Single substitutions in a minibinder against a bacterial C_GCAxxG_C_C family protein

The starting design was a 73-residue minibinder with three helices, set against a largely helical site on a bacterial C_GCAxxG_C_C family protein.

Target: MGKVDQAVKCFCSGAACSQAIAATYAPDFGLAREQSMKLASGFAGGMRLGETCGAVTGAFMVLGLKFAGADCETRDGRDAVYAAVADFVRRFEQRNRVVICRELLGCDISTPDGARKANCEGLFRTICPNLVKDAAEILEEML

Starting design: SIIEEFIRFLERLLRKMRRAARNGEPLSEEDQLDFNGPEGVPGFKQPPMDASIAEKIRATEAFLAQERRLAAQ

The two are predicted to dock like this:
């Protein structure tokens, strides 16, 4: 099973979208699966705010692990990471137009009623798996 | 109202989960995804990912009761 399929399966088994991406890809870059699950957990549901999609923020964690060098404490040392993040966002927006959870879903899942609506409309079943798939496919292109 | 629609969603999910349990079948991927979704609604006590279908049914029943109480207020 390829990593794209593994990430989607991880999400479909109950992991958050951020966890599905990070746990699938981060171990190749030195962060074990368990630590990746813990680190990514706070980014679920658009960082609990309906903001940037967890599949996108999970990818940012992986990009940081791959592209940050020993000098990442400096601004110049983060240039490669910032460029990778911008490139990922551009590719993700080409597929999905936006990166914000509440815009991707059409409702704000950080609110009780927004979350109820997302469930009633099956958005976690019909939209979110494809967002995880898109993020994983873009990572396959960039890593 | 959205809470009444959500109650109907939970009732439909429960019927599907109970049918799978009676038939000795695992939850379908679609039903598992629908079960995972209520995590975003306050008060859902989600069992572990590897919990039995019976435990998942009980968690959903408890949550449905909570939502019905809220709708009655």
């Amino acid at each position: 099973m390829g990593k794209v399929d593994q990430a989607v399966k991880c999400f479909c088994s109950g992991a958050a979208c951020s966890q599905a991406i990070a746990a699938t890809y981060a171990p190749d870059f030195g962060l074990a699966r368990e630590q990746s699950m813990k680190l990514a957990s706070g980014f679920a549901g658009g960082m609990r705010l309906g903001e940037t999609c967890g599949a996108v923020t999970g990818a940012f964690m992986v990009l940081g692990l791959k592209f940050a060098g020993a000098d990442c404490e400096t601004r110049d040392g983060r240039d490669a990471v910032y460029a990778a993040v911008a490139d990922f966002v551009r590719r993700f927006e080409q597929r999905n137009r936006v990166v914000i959870c509440r815009e991707l879903l059409g409702c704000d899942i950080s609110t009780p009623d927004g979350a109820r609506k997302a469930n009633c409309e099956g958005l976690f079943r019909t939209i979110c798996p494809n967002l995880v798939k898109d993020a994983a496919e873009i990572l396959e292109e960039m890593l | 109202s959205i809470i009444e629609e959500f109650i109907r969603f939970l009732e439909r999910l429960l019927r599907k989960m109970r049918r799978a349990a009676r038939n000795g079948e695992p939850l379908s991927e679609e039903d598992q995804l629908d079960f995972n979704g209520p995590e975003g609604v306050p008060g859902f006590k989600q069992p572990p990912m590897d919990a039995s279908i019976a435990e998942k049914i009980r968690a959903t029943e408890a949550f449905l009761a909570q939502e019905r109480r809220l709708a009655a207020q």

Binder helix 1 laid Ile2, Ile3, Phe6 and Phe9 along the target helix bearing Asp113, Arg116, Lys117, Asn119 and Cys120. In binder helix 2, Leu33 met target Phe11, Cys12 and Arg125, Asp34 formed a salt bridge with Arg125, and the Gly37 backbone hydrogen-bonded to Asn119. The following loop and helix 3 added further contacts.

All structures and effects on binding were computed, and none was measured. Each trial was made on, and compared with, the template, meaning the best design up to that point.

Trial 1. E5Y replaced Glu5 of binder helix 1, which grazed target Cys120. The substitution made for a far worse predicted binder. The variant could not be placed reliably, so the cause was unclear, although a bulky ring may have fitted poorly at this edge.

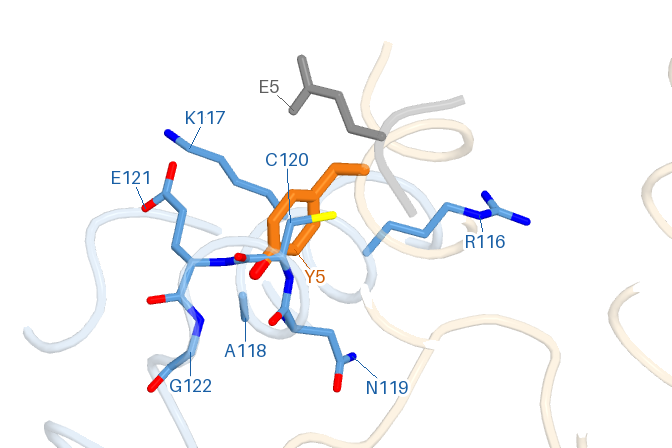
E5Y near target Cys120, with the variant laid onto the earlier pose (old side chain gray, new one orange, target residues blue). Throughout, dashed lines are the polar contacts of just the one model drawn; the discussion ignores those that don't recur across predictions.

Trial 2. I2V shortened Ile2 of helix 1, which rested against target Asp113, Arg116 and Lys117. With valine swapped in, the design was predicted to bind much like the template, which was retained. Val2 kept the first two contacts, suggesting that the one with Lys117 was dispensable.

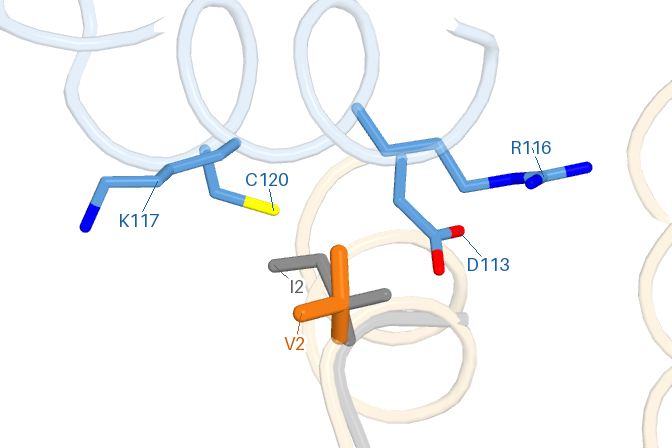
I2V with target Asp113, Arg116 and Lys117.

Trial 3. G40Y added a side chain at Gly40 of helix 2, which lay only just within reach of target Ile109 and Ala115. It pushed predicted binding sharply upward, and the variant became the template. Tyr40 nestled against target Gly45, Ile109 and Phe124, its ring probably covering nonpolar surface that glycine had left open.

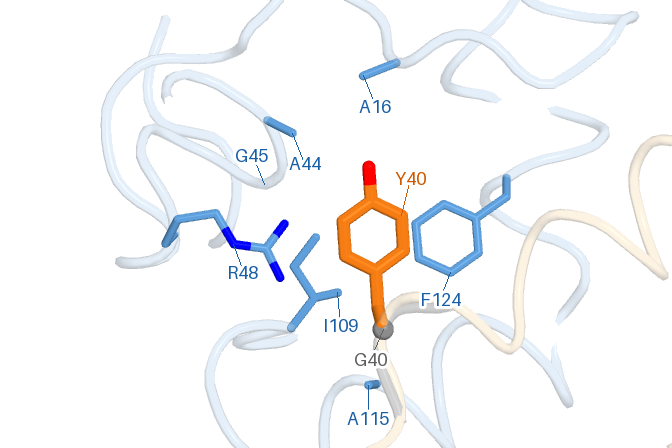
G40Y with target Gly45, Ile109, Ala115 and Phe124.

Trial 4. I3E put a charge in place of Ile3 of helix 1, which leaned on target Arg116. The variant was expected to bind about as tightly as the template and was not kept. Glu3 sat near the like-charged target Asp113, a repulsion perhaps softened by solvent or by nearby Arg116.

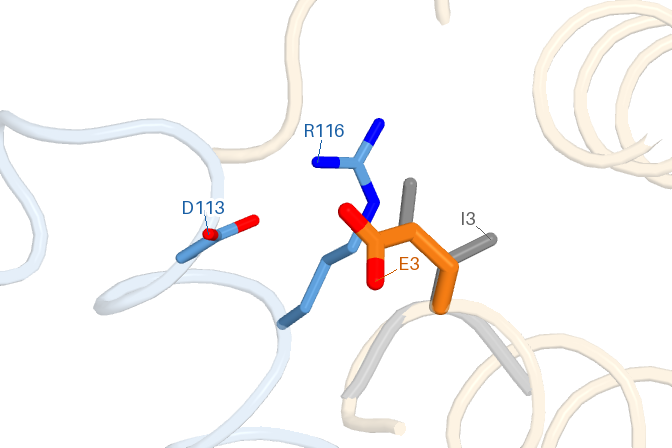
I3E with target Asp113 and Arg116.

Trial 5. I3L exchanged the same isoleucine, next to target Arg116, for its isomer. The modelled hold on the target was neither tighter nor looser, and Ile3 stayed. Leu3 preserved the contact, although the glutamate result suggested that little depended on this side chain.

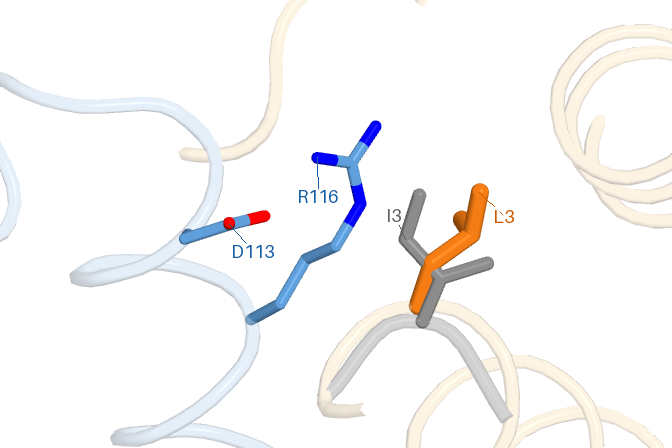
I3L with target Asp113 and Arg116.

Trial 6. L70E altered Leu70 of helix 3, which brushed target Arg116. This was predicted to be a much worse binder. Glu70 found no stable partner on the target, and binder Pro38 lost its contact with target Asn119. The leucine may have supported the binder's own fold in a way a charged residue could not.

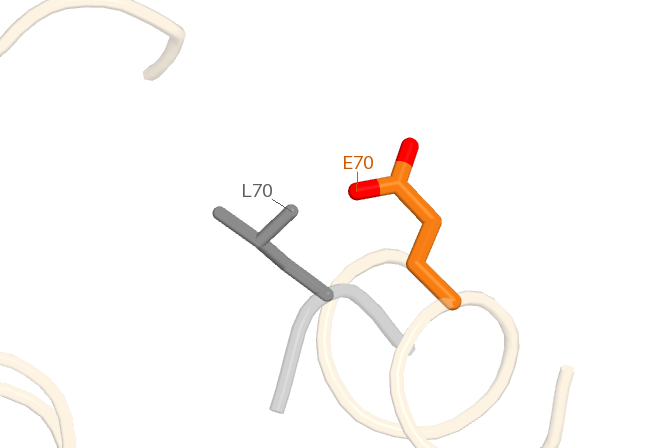
L70E, with the old binder laid onto the new pose and no target residue close enough to be drawn.

Trial 7. F9L removed the ring of Phe9 in helix 1, which lay against target Asn119 and Cys120. The result was a far poorer predicted binder. No dependable placement emerged, and a smaller aliphatic side chain may have covered too little of this patch.

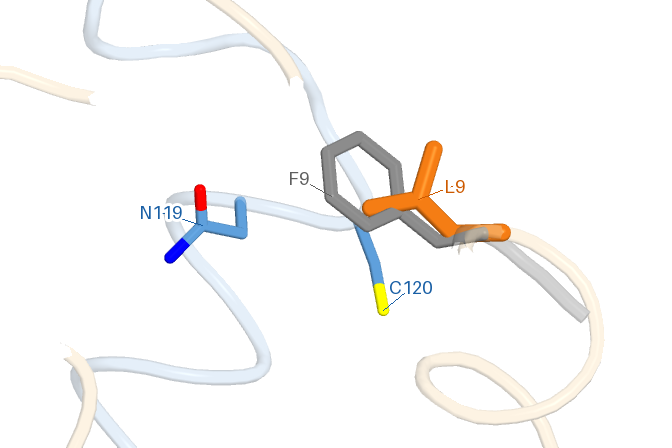
F9L with target Asn119 and Cys120.

Trial 8. L33M changed Leu33 of helix 2, then in contact with target Phe11, Cys12, Arg125 and Pro129. With methionine in place, computed binding resembled that of the template, which was retained. Met33 reached only Cys12 and Arg125, but a new salt bridge from binder Glu30 to Arg125 may have compensated.

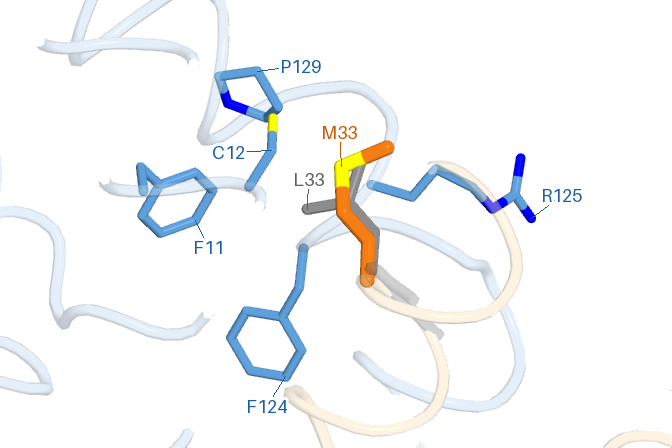
L33M with target Phe11, Cys12, Arg125 and Pro129.

Trial 9. E67I replaced Glu67 of helix 3, which formed a salt bridge with target Arg116. It moved predicted binding downward. Ile67 only skimmed the arginine, and the lost charge pairing was the likely reason.

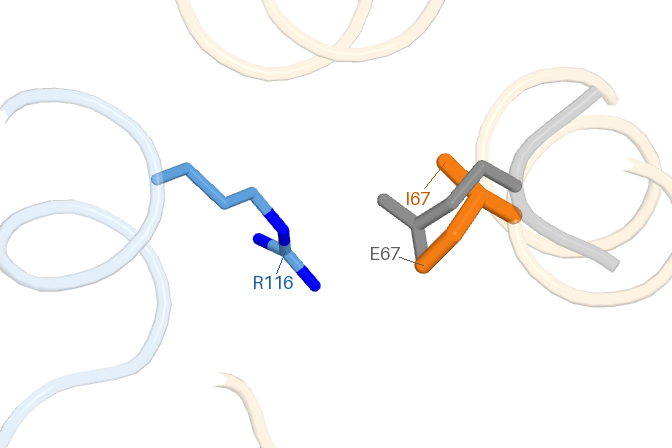
E67I with target Arg116.

Trial 10. F9W enlarged the ring that binder Phe9 presented to target Asn119 and Cys120. The variant was expected to bind roughly as tightly as the template and was not adopted. Trp9 kept both contacts and hydrogen-bonded to the Asn119 backbone, while binder Glu5 settled against Cys120. A broad aromatic face apparently sufficed, and the extra bond brought no evident gain.

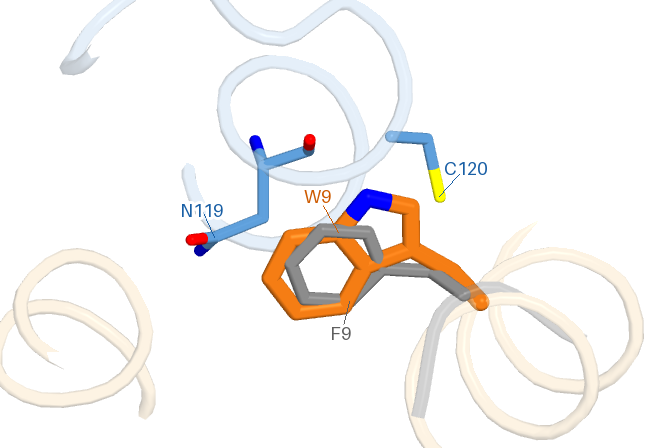
F9W with target Asn119 and Cys120.

Trial 11. E29L replaced Glu29 of helix 2, which rested on target Cys12. The modelled hold became much looser. Leu29 scarcely reached Cys12, and binder Leu33 lost contact with target Phe11. Helix 2 may have shifted, although these small changes did not fully explain the drop.

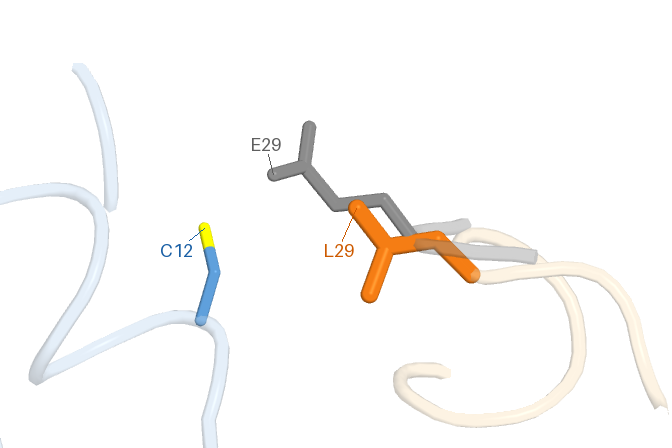
E29L with target Cys12.

Trial 12. F9Q put a polar amide where binder Phe9 met target Asn119 and Cys120. The prediction was for a far weaker binder. As with leucine, the binding position was left uncertain. Since tryptophan had been tolerated, the missing aromatic ring was the likeliest cause.

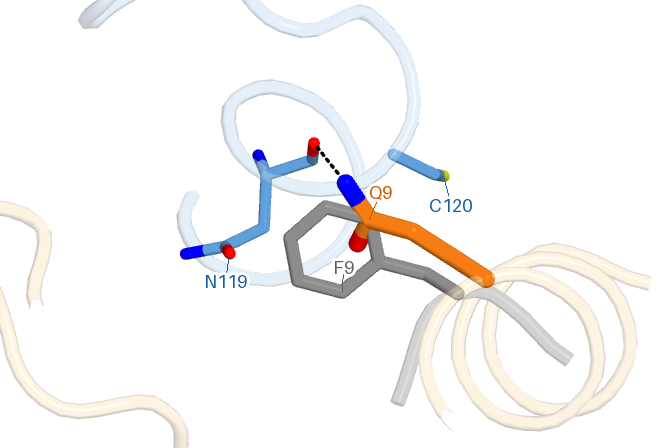
F9Q with target Asn119 and Cys120.

Trial 13. N36T changed Asn36 of helix 2, which hydrogen-bonded to the backbone of target Cys12. It made for a far worse predicted binder. Thr36 only grazed target Gly14, and binder Ile2, Glu29 and Pro38 lost their respective contacts with target Lys117, Cys12 and Asn119. The short, branched side chain may have fitted this loop poorly and unsettled the wider interface.

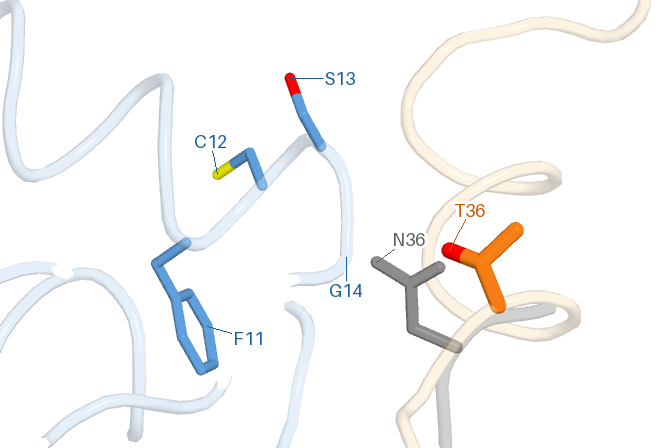
N36T with target Cys12, Ser13 and Gly14.

Trial 14. P38I replaced Pro38 of helix 2, which sat against target Asn119. With isoleucine swapped in, predicted binding was stronger, and this variant, which also carried G40Y, became the template. The Ile38 backbone hydrogen-bonded to Asn119. Proline lacks an amide hydrogen, so the gain may have come from restoring that donor more than from the isoleucine side chain.

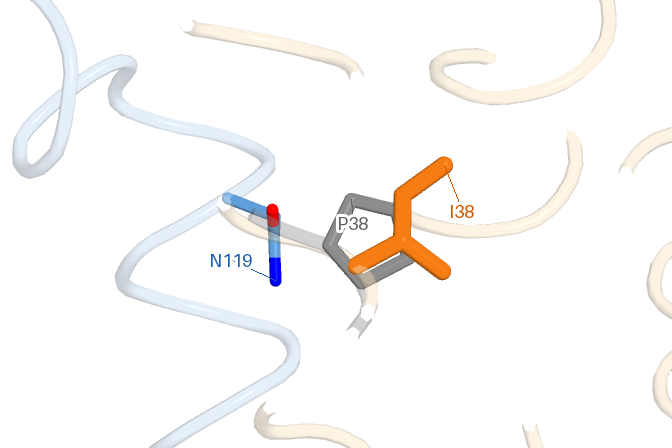
P38I with target Asn119.

Trial 15. N36W placed a large ring where binder Asn36 bonded to the target Cys12 backbone. It left predicted binding essentially where it was, and Asn36 stayed. Trp36 lay along target Ser13 and Gly14, and binder Glu39 gained a salt bridge with target Arg48. The original hydrogen bond thus seemed replaceable by other contacts, which threonine had not supplied.

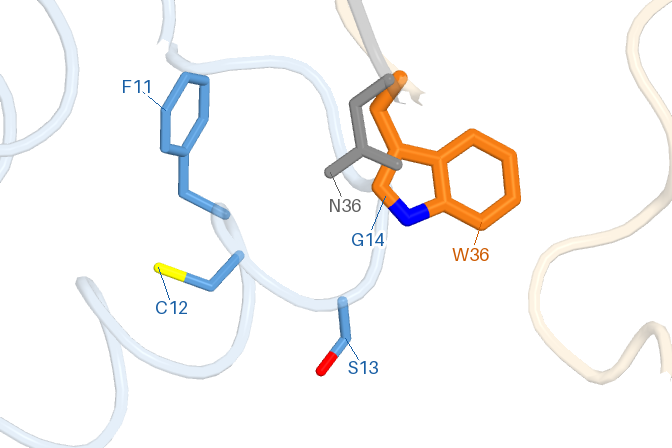
N36W with target Cys12, Ser13 and Gly14.

Trial 16. F9W was repeated on the current template, where Phe9 still touched target Asn119 and Cys120. The variant was expected to bind about as tightly as the template and was not kept. Trp9 again held both contacts and bonded to the Asn119 backbone, consistent with either ring serving here.

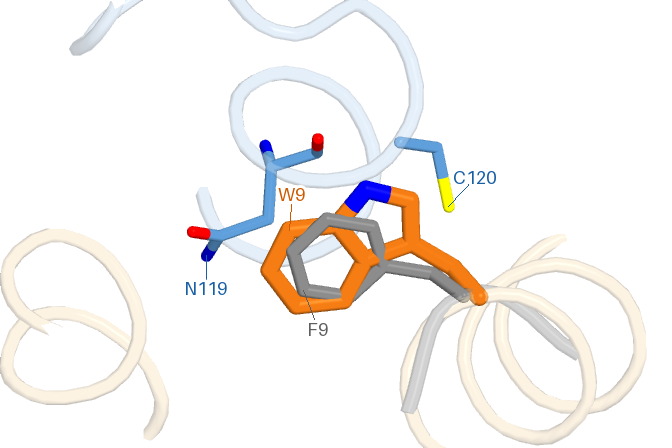
F9W in the later template, with target Asn119 and Cys120.

Trial 17. E5D shortened Glu5 of helix 1, at the fringe of target Cys120. The modelled hold was about the same, and Glu5 stayed. Asp5 remained a marginal contact, while binder Ile2 lost touch with target Lys117. Unlike tyrosine, aspartate kept the charge and added no bulk, which may explain why it was tolerated.

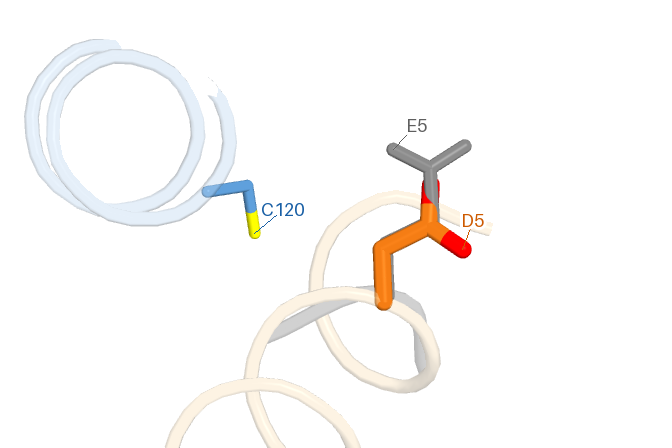
E5D with target Cys120.

Trial 18. F6M replaced Phe6 of helix 1, which lay across target Arg116, Asn119 and Cys120. The change was predicted to be neutral and was not adopted. Met6 maintained the same contacts, suggesting that a flexible nonpolar chain could stand in for this ring.

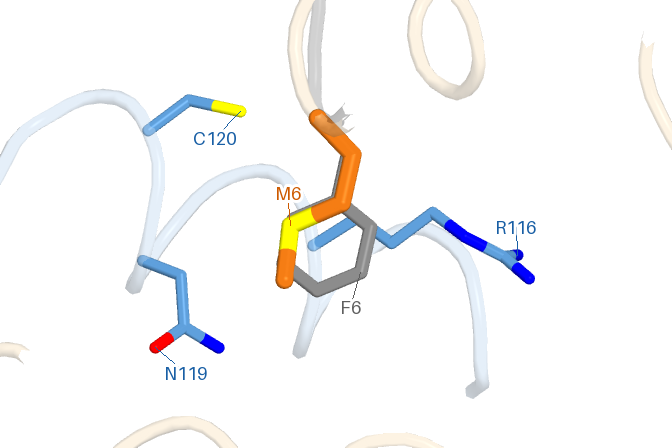
F6M with target Arg116, Asn119 and Cys120.

The best design overall was P38I+G40Y. It was predicted to bind far better than the starting design, with a confidently modelled interface.

Final design: SIIEEFIRFLERLLRKMRRAARNGEPLSEEDQLDFNGIEYVPGFKQPPMDASIAEKIRATEAFLAQERRLAAQ

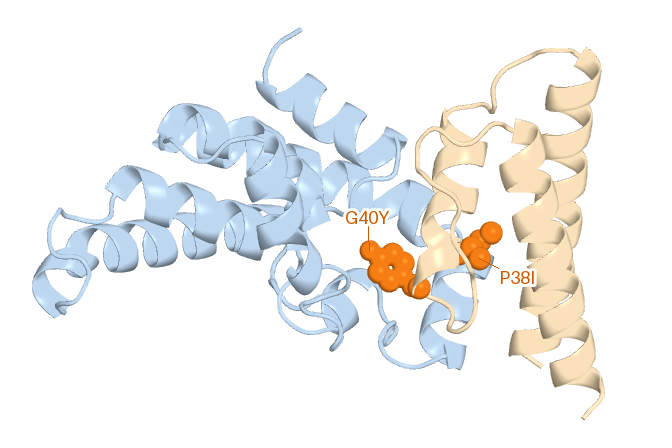
The final complex, with the target pale blue, the binder pale orange and the side chains of P38I+G40Y as orange spheres.

The predictions favored an aromatic residue at binder position 9 against target Asn119 and Cys120, and tyrosine at 40 against target Gly45, Ile109 and Phe124. They also favored isoleucine over proline at 38, with a backbone bond to target Asn119, and glutamate at 67 paired with target Arg116. Binder positions 6 and 33 accepted methionine, 36 took asparagine or tryptophan, and 2 and 3 tolerated the substitutions tried. The bonds from binder Asp34 to target Arg125 and from binder Gly37 to target Asn119 persisted but went untested.

The binder residues to avoid, by these predictions, were leucine or glutamine at 9, threonine at 36 and isoleucine at 67. Even light contacts called for care: tyrosine at 5, leucine at 29 and glutamate at 70 were strongly disfavored, so the predictions supported keeping an acidic residue at 5, glutamate at 29 and leucine at 70.